# Mutating an antibody Fv against acylphosphatase

The target is acylphosphatase: MIRRRVVVSGDVQGVFFRDTCRRTAEKHGVAGWVRNLPDGAVEAVFEGEPERVQQLVDWAGEGPPMATVNTVSVHEEEPEGTRGFEIRPSPGGF

The starting Fv is: VH: QVQLVQSGAEVKKPGASVKVSCKASGYTFIKFNIHWVRQAPGQGLEWMGRILPHTGITKYAPRLQDRVTMTRDTSTSTVYMELSSLRSEDTAVYYCARIDEAHDSLAYWGQGTTVTVSS VL: DVVMTQSPLSLPVTLGQPASISCKSSQSLLLVPNFHPLNWFQQRPGQSPRRLIYEASNRSSGVPDRFSGSGSGTDFTLKISRVEAEDVGVYYCMQNYYDPLTFGQGTRLEIK

Backbone model:
């Protein structure tokens, strides 16, 4: 079990990034969450088996068809035993 | 409550530029993409592009990308669409539209701005 | 570009009768299972477009339940169960899965 936090920059909001991320994570059995950030980025957390988490990180580098991904930053975190995958509210009421 | 109010009608000569404004109210302006869609007389709808007001990131329709520029002014909650090198074929009603939160789909539309290009 | 093809382009209907409009995409719009970024808009004479249906089958808020959408993959349908005088206008499908966003040609609904 590993946990990775991902921040994706580019034309990534308003292009189904969050919904596609959730559905892709569910397809691969990866837990975590995704949200829009106020600065225009998308932030996600992926928790699960290393190979499957890497599939989500790789997917996040491409995004859905309407997205243009410029950068992906990846940070390791301690696993929390997260179950399921959800879309979270943006921080600060965004 | 969400409202998009566009600038008034424009008459232009071929080769000129036009800048149409879309003033947003009733929501957090910077949060949602604004799209531009035009409609020539008696014709269908053509997507022109979108802008995310927070970042200013734009995406343009390939047919128009050399002539269209979209910008915003966050202090006035206004987006702008500028089309240069106008041709008679650019005669249309120009609409701004905002996506909704949950579905990324054009839920709220401005009233339209008629742009007429004639010699 | 994804081509959206509507039929019929002209639809005269008797008041109170059903109407059906077809929209076909040149590529599948099945983004993930049970998710189609396909929309229907109504444009009444002299007005801005109004969204009726999003994600192929979900009615927008305030849209009467006589409007329904269905379909998957490349084939989509808008139905009006009983046409009313206020339904006169042009109806457009639109896909928002691929850039550029593209609309069908429109279907003009008229009362006979």
């Amino acid at each position: 079990m590993i946990r990775r936090r991902v921040v994706v920059s580019g034309d990534v909001q308003g292009v189904f990034f969050r919904d596609t991320c959730r559905r892709t994570a569910e397809k691969h059995g990866v837990a975590g969450w995704v949200r829009n950030l106020p600065d225009g980025a998308v932030e996600a957390v992926f928790e699960g088996e290393p190979e499957r988490v890497q599939q989500l990180v790789d997917w996040a580098g491409e995004g859905p068809p309407m997205a243009t991904v410029n950068t992906v930053s990846v940070h390791e975190e301690e696993p929390e035993g997260t179950r399921g995958f959800e879309i979270r509210p943006s921080p600060g009421g965004f | 409550q969400v409202q998009l109010v566009q600038s008034g009608a424009e008459v232009k000569k071929p080769g000129a530029s036009v800048k149409v404004s879309c003033k947003a109210s009733g929501y957090t302006f910077i949060k949602f993409n604004i799209h531009w869609v035009r409609q020539a007389p008696g014709q269908g709808l053509e997507w022109m592009g979108r802008i995310l007001p927070h970042t200013g990131i734009t995406k343009y329709a390939p047919r128009l990308q050399d002539r269209v520029t979209m910008t915003r002014d966050t202090s006035t909650s206004t987006v702008y669409m500028e089309l240069s090198s106008l041709r008679s074929e650019d005669t249309a009603v120009y609409y701004c539209a905002r996506i909704d939160e949950a579905h990324d789909s054009l839920a709220y539309w401005g009233q339209g701005t008629t742009v007429t290009v004639s010699s | 570009d994804v081509v959206m093809t509507q039929s019929p382009l002209s639809l005269p209907v008797t008041l109170g009768q059903p109407a059906s409009i077809s929209c076909k995409s040149s590529q599948s719009l099945l983004l993930v299972p049970n998710f189609h970024p396909l929309n229907w808009f109504q444009q009444r004479p002299g007005q801005s477009p109004r969204r009726l249906i999003y994600e192929a089958s979900n009615r927008s808020s305030g849209v009467p339940d006589r409007f329904s959408g269905s379909g998957s993959g490349t084939d989509f349908t808008l139905k009006i169960s009983r046409v009313e005088a206020e339904d006169v206008g042009v109806y457009y499908c639109m896909q928002n899965y691929y850039d550029p966003l593209t609309f069908g040609q429109g279907t003009r609904l008229e009362i006979k």

The site centres on a target loop, Q13 to F16, flanked by D11 on a strand and by a helix carrying R18, D19, T20 and R23. Other target loops contribute P38, D39, P65, M66 and the terminal F94. The heavy chain makes the salt bridges and hydrogen bonds, while the light chain mostly covers target F16, R23, P65 and M66.

All structures and effects on binding here are a prediction model's estimates, presumably reasonable but never measured. Numbering is sequential along each chain, and "the parent" means the best design so far.

## 1. Heavy-chain E101Q

Heavy-chain E101 forms a salt bridge with target R18. If E101Q is introduced, binding is predicted to weaken. The glutamine is left with a backbone hydrogen bond to that arginine. The two side chains are nearly the same size, so the lost charge is the likely cause. The starting design remains the parent.

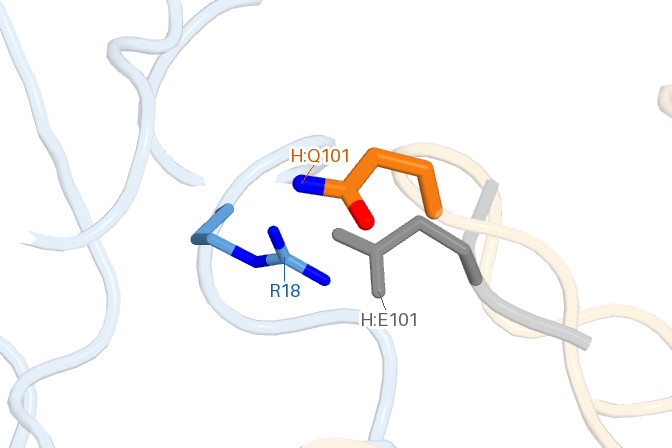
Heavy-chain E101Q beside target R18, with the old side chain gray, the new one orange and the target blue. These views use one predicted model apiece and draw its polar contacts as dashes; the description keeps to bonds found in a majority of the models.

## 2. Light-chain N96M

Light-chain N96, in CDR-L3, rests against target F16. Predicted binding after N96M is improved. Methionine keeps that contact, although light-chain D99 leaves target M66. A flexible, nonpolar side chain probably suits the phenyl ring better than an amide, which is costly to take out of water. This design becomes the parent.

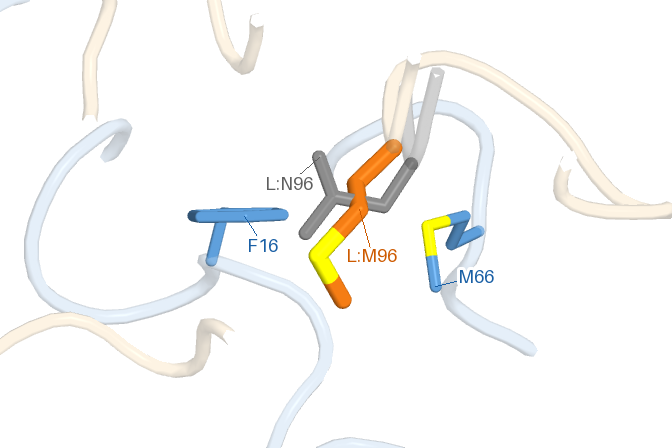
Light-chain N96M with target F16 and M66.

## 3. Light-chain N34S

Light-chain N34, in CDR-L1, only grazes target R23. In silico, the N34S variant's affinity is on par with the parent's. Serine makes the same marginal contact, which suggests the amide contributes little. The mutation is not kept.

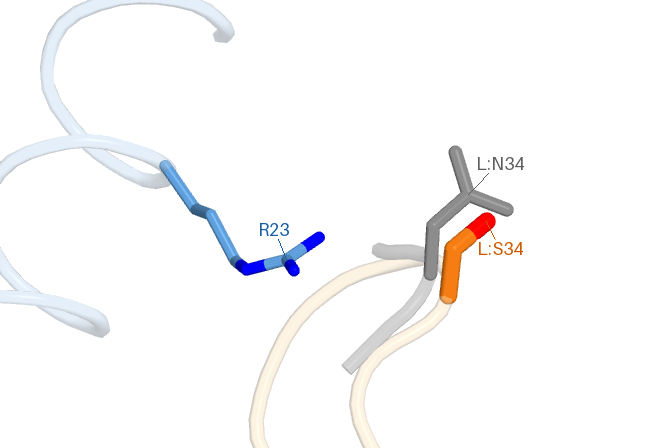
Light-chain N34S next to target R23.

## 4. Heavy-chain A102Y with light-chain V32W/Y97A

Heavy-chain A102 brushes target D19, light-chain V32 lies against target T20 and R23, and light-chain Y97 covers target P65. For this binder, the combination is predicted to hinder binding, and the parent stands.

The new tyrosine reaches target P89, the tryptophan sits further along the helix at target T24 and K27, and the alanine scarcely reaches target P65 and M66. Some contacts form elsewhere, but the salt bridge from heavy-chain R50 to target D11 goes, along with hydrogen bonds to the target backbone at Q13 and F94. The added bulk may disturb the fit, though no single mutation can be blamed.

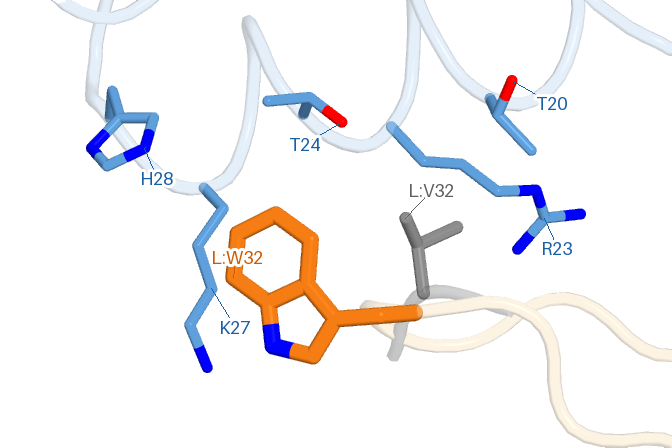
Light-chain V32W with target T20, R23, T24 and K27.

## 5. Heavy-chain R50M/H103R with light-chain V32E

Heavy-chain R50, in CDR-H2, pairs with target D11 and hydrogen-bonds to the backbone of target M66. Heavy-chain H103 skims target F16 and D19, and light-chain V32 contacts target T20 and R23. Following these mutations, the Fv is predicted to bind far more weakly, so they are dropped.

The pose shifts, breaking hydrogen bonds to target P38 and F94. The methionine leans on target M66, the arginine grazes target F16, and the glutamate meets target R23 without forming a salt bridge. Methionine cannot replace either polar bond of heavy-chain R50, which is plausibly part of the cost.

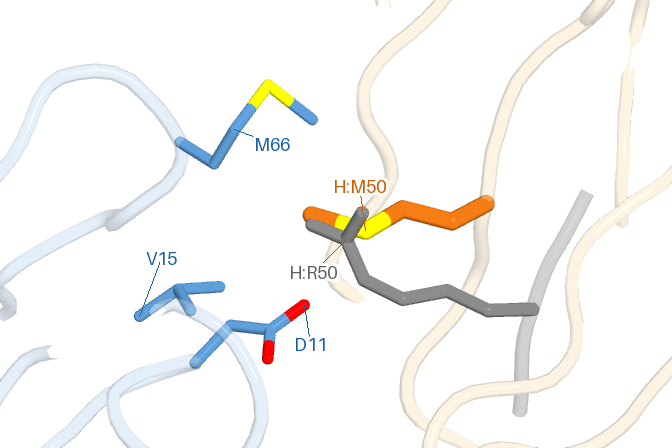
Heavy-chain R50M with target D11, V15 and M66.

## 6. Heavy-chain K31M with light-chain M96I

Heavy-chain K31, in CDR-H1, lies along target F94 and hydrogen-bonds to its backbone, while light-chain M96 contacts target F16. Introduced together, these mutations lower the predicted affinity and are not kept.

Both new residues still touch their phenylalanines, but the hydrogen bond to target F94 disappears, as does the one from heavy-chain R50 to target M66. Those losses could explain the result, and so could a poorer fit of the branched isoleucine.

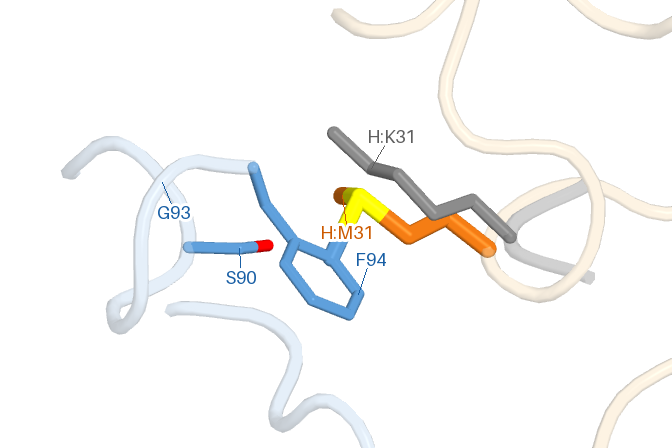
Heavy-chain K31M with target S90, G93 and F94.

## 7. Heavy-chain R50Y with light-chain F35Q

Heavy-chain R50 links target D11 and M66, and light-chain F35 spreads over target F16, D19 and R23. If both are replaced, binding is expected to weaken sharply, so the parent stays.

No reliable pose emerges, leaving no new contacts to interpret. Both designs that remove heavy-chain R50 fare very badly, which hints that it is an anchor, although neither changes it alone.

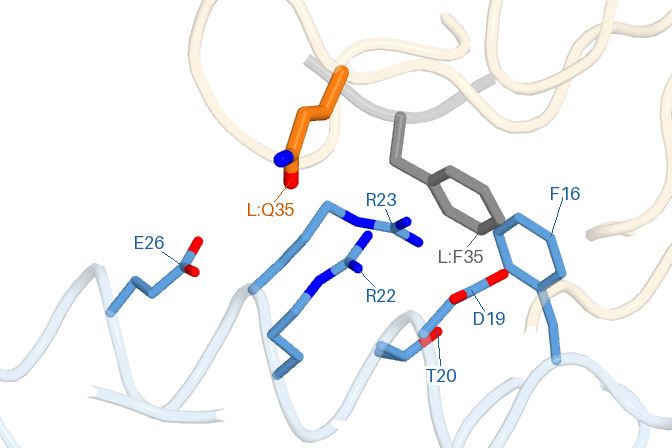
Light-chain F35Q with target residues including F16, D19, T20 and R23.

## 8. Heavy-chain K31G

Heavy-chain K31, with its contact and hydrogen bond to target F94, now changes alone. Computed binding after K31G is improved, making this the parent.

Glycine hardly touches target F94. Elsewhere, heavy-chain H54 trades its contact with target D39 for a hydrogen bond to target Q13, and heavy-chain D104 gains one to the backbone of target V15. A smaller, more flexible residue may let the neighbouring loops settle against the target's central loop in this background.

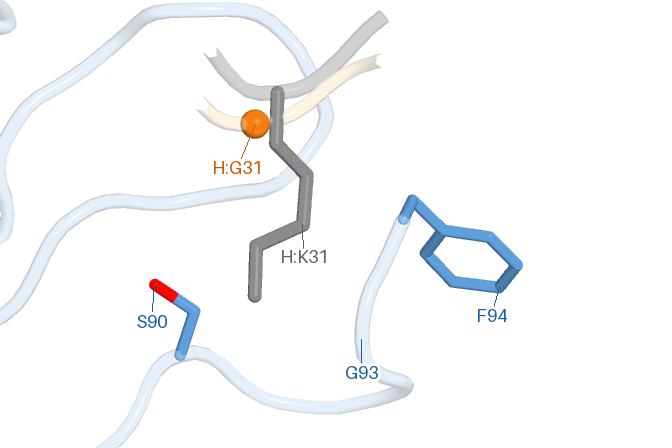
Heavy-chain K31G with target S90, G93 and F94.

## 9. Heavy-chain L106I with light-chain L30A

Neither heavy-chain L106 in CDR-H3 nor light-chain L30 in CDR-L1 makes lasting contact with the target. In silico, the double variant's affinity improves over the parent's, and both mutations carry forward.

The replacements make no lasting contact either, so the interface does not explain the gain. An effect on loop shape is possible.

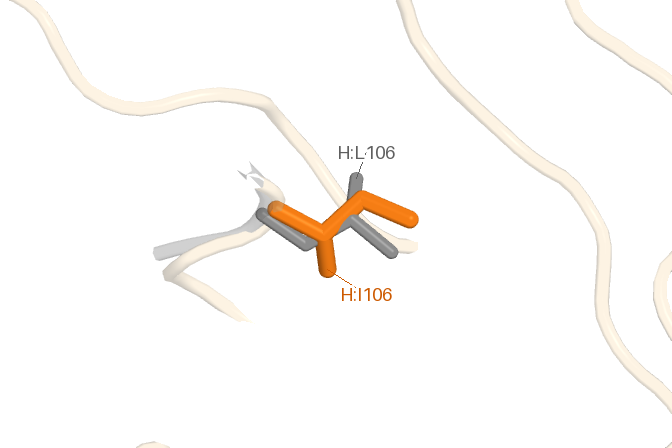
Heavy-chain L106I, with no target residue near enough to draw.

## 10. Heavy-chain L52F

Heavy-chain L52, in CDR-H2, sits against target Q13. For this binder, L52F hinders modelled binding and is set aside.

Phenylalanine keeps that contact and adds target G40, while heavy-chain H54 regains target D39. The contacts give no clear reason for the decline, though the larger, rigid ring may crowd this spot.

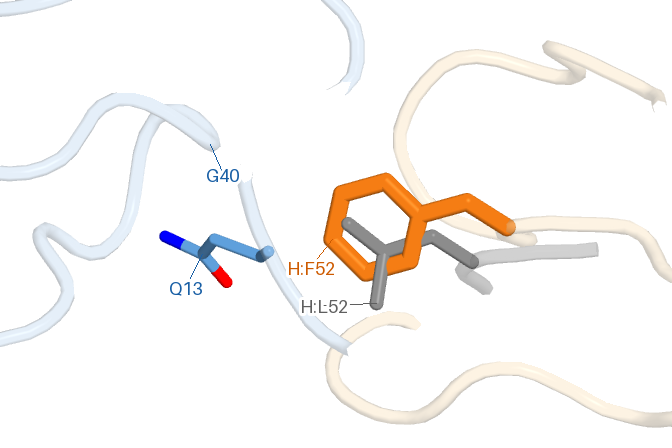
Heavy-chain L52F with target Q13 and G40.

## 11. Light-chain N34H/F35T/Y97F

Light-chain N34 grazes target R23, its neighbour F35 covers target F16, D19 and R23, and light-chain Y97 rests on target P65. Following these mutations, the Fv is predicted to bind more weakly, and the parent is retained.

The histidine gains a backbone hydrogen bond to target R23, the threonine touches target F16 and R23, and the phenylalanine reaches target F16, P64 and P65. However, light-chain L31 and M96 both lose target F16, which light-chain E55 now meets, and heavy-chain D104 loses its bond to target V15. A more polar setting for the target's phenyl ring may outweigh the gains.

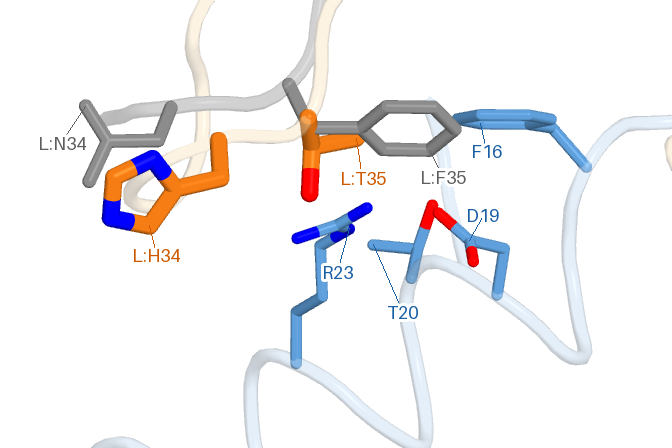
Light-chain N34H/F35T with target F16, D19, T20 and R23.

## 12. Heavy-chain T55L with light-chain L31I/Y98F

Heavy-chain T55 lightly touches target D39 and G40. Light-chain L31 spans target F16 and P65, and light-chain Y98 also meets that proline. Introduced into the binder, the three mutations compromise predicted affinity, so none is kept.

The leucine and phenylalanine behave like their predecessors, but the isoleucine loses target F16 and only skims P65. The salt bridge to target D11 breaks, and although heavy-chain H103 gains a hydrogen bond to target D19, heavy-chain D104 now sits close to that like charge. Looser packing and poorer electrostatics probably both contribute.

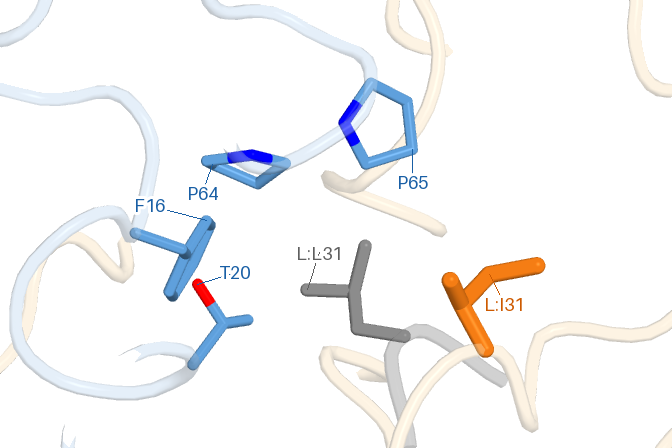
Light-chain L31I with target F16, T20, P64 and P65.

## 13. Heavy-chain H54L

Heavy-chain H54, in CDR-H2, hydrogen-bonds to target Q13 and the backbone of target P38. If H54L is introduced, predicted binding stays about the same. Leucine gives up both bonds and nestles against target P38 and F94, so nonpolar contact seems to make up the difference. The parent keeps its histidine.

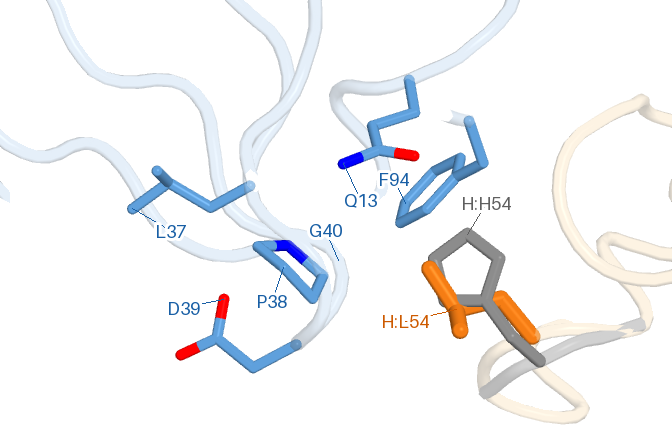
Heavy-chain H54L with target residues including Q13, P38 and F94.

## 14. Light-chain F35L

Light-chain F35, in CDR-L1, contacts target F16, D19 and R23. Modelled binding after F35L is essentially unchanged, and the mutation is not adopted.

Leucine exchanges target F16 for T20, while light-chain N34 gains a backbone hydrogen bond to target R23 and light-chain D99 returns to target M66. An aromatic ring appears unnecessary here when another sizeable hydrophobic group lies along the helix.

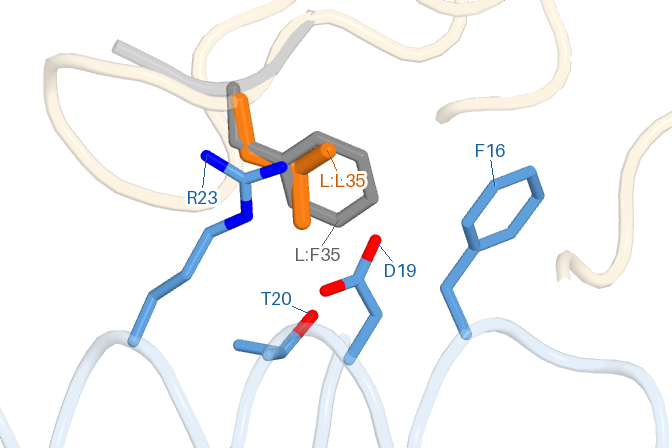
Light-chain F35L with target F16, D19, T20 and R23.

## 15. Heavy-chain N33Q/S105P

Heavy-chain N33 hydrogen-bonds to the backbone of target Q13, and heavy-chain S105 just reaches target F16. In silico, this variant's affinity declines relative to the parent's, so it is discarded.

Glutamine preserves the bond and adds contact with target G14, while proline has no steady partner. Heavy-chain D104 loses target G14 and its bonds to the V15 and F16 backbone, with heavy-chain E101 partly taking over. Proline may reshape CDR-H3, but the longer glutamine could also be responsible.

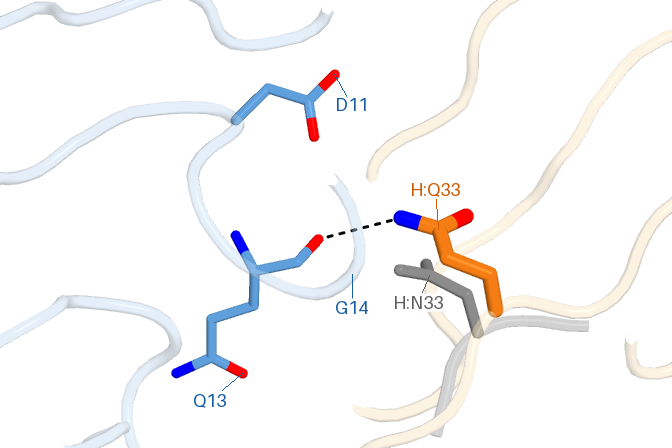
Heavy-chain N33Q with target D11, Q13 and G14.

## 16. Heavy-chain D104Y with light-chain P37M

Heavy-chain D104 sits against target G14 and F16, hydrogen-bonds to the backbone of target V15 and F16, and pairs with target R18. Light-chain P37 touches target F16. For this binder, the two mutations are predicted to hinder binding severely and are rejected.

Tyrosine still touches target F16 but bonds to target D19 and the T20 backbone instead. Methionine keeps the proline's contact, while light-chain L31 loses target F16 and P65. A compact carboxylate can accept backbone hydrogen bonds and pair with arginine at once, so its loss is a likely cause, though not an isolated one.

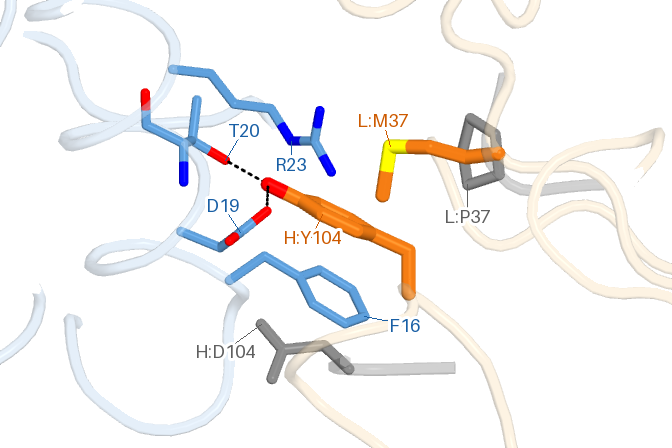
Heavy-chain D104Y and light-chain P37M with target F16, D19, T20 and R23, the old binder overlaid on the new pose.

## 17. Heavy-chain G31K/H54L with light-chain Y98Q

Heavy-chain G31 has no stable contact, heavy-chain H54 hydrogen-bonds to target Q13 and P38, and light-chain Y98 rests on target P65. Following these mutations, the Fv is predicted to bind more strongly, and all three are kept.

The restored lysine regains its contact and backbone bond with target F94, the leucine meets target P38 and F94, and the glutamine only brushes target P65 and M66. Heavy-chain I99 picks up target G14, while heavy-chain L52 leaves target Q13. Since H54L alone is neutral in the model and removing the lysine helps in design 8, the two may cooperate around target F94. Light-chain Y98Q is never tested alone, however, so the credit cannot be assigned.

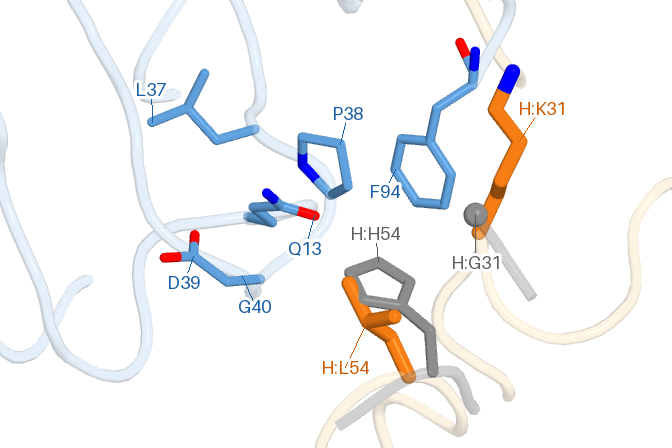
Heavy-chain G31K/H54L with target residues including Q13, P38 and F94.

## What the predictions favor

Design 17 is the best overall, with far better predicted binding than the start. It carries heavy-chain H54L/L106I and light-chain L30A/N96M/Y98Q, with heavy-chain position 31 back at lysine.

Its sequence is: VH: QVQLVQSGAEVKKPGASVKVSCKASGYTFIKFNIHWVRQAPGQGLEWMGRILPLTGITKYAPRLQDRVTMTRDTSTSTVYMELSSLRSEDTAVYYCARIDEAHDSIAYWGQGTTVTVSS VL: DVVMTQSPLSLPVTLGQPASISCKSSQSLALVPNFHPLNWFQQRPGQSPRRLIYEASNRSSGVPDRFSGSGSGTDFTLKISRVEAEDVGVYYCMQMYQDPLTFGQGTRLEIK

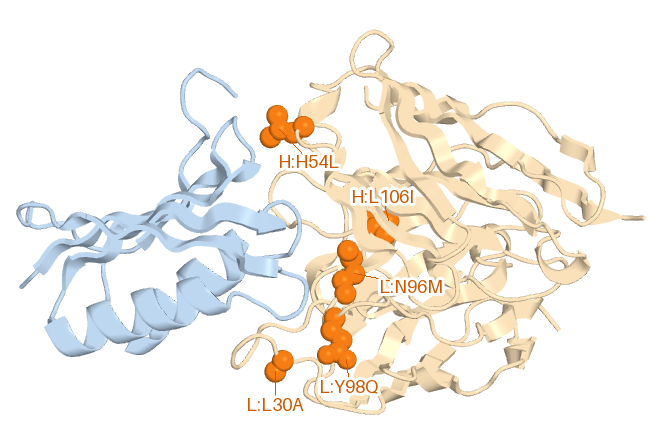
The final complex, with the target pale blue, the binder pale orange and side chains that differ from the start as orange spheres.

On the heavy chain, the predictions favor a polar core: aspartate at 104 for the target's V15 and F16 backbone and R18, arginine at 50 for target D11 and the M66 backbone, and glutamate at 101 near target R18. Heavy-chain N33 adds a bond to the target Q13 backbone. At the edge, heavy-chain K31 and L54 suit target F94 together, though each position tolerates an alternative.

On the light chain, they favor nonpolar cover for target F16, P65 and M66: methionine at 96, leucine at 31, proline at 37 and tyrosine at 97, plus phenylalanine or leucine at 35 along the target helix. Of these, only positions 96 and 35 are tested singly.

The predictions argue against neutralizing heavy-chain E101 or putting phenylalanine at heavy-chain 52. On the less direct evidence of combined mutations, also avoid replacing heavy-chain R50 or D104, adding proline at heavy-chain 105, or making the surroundings of target F16 looser or more polar.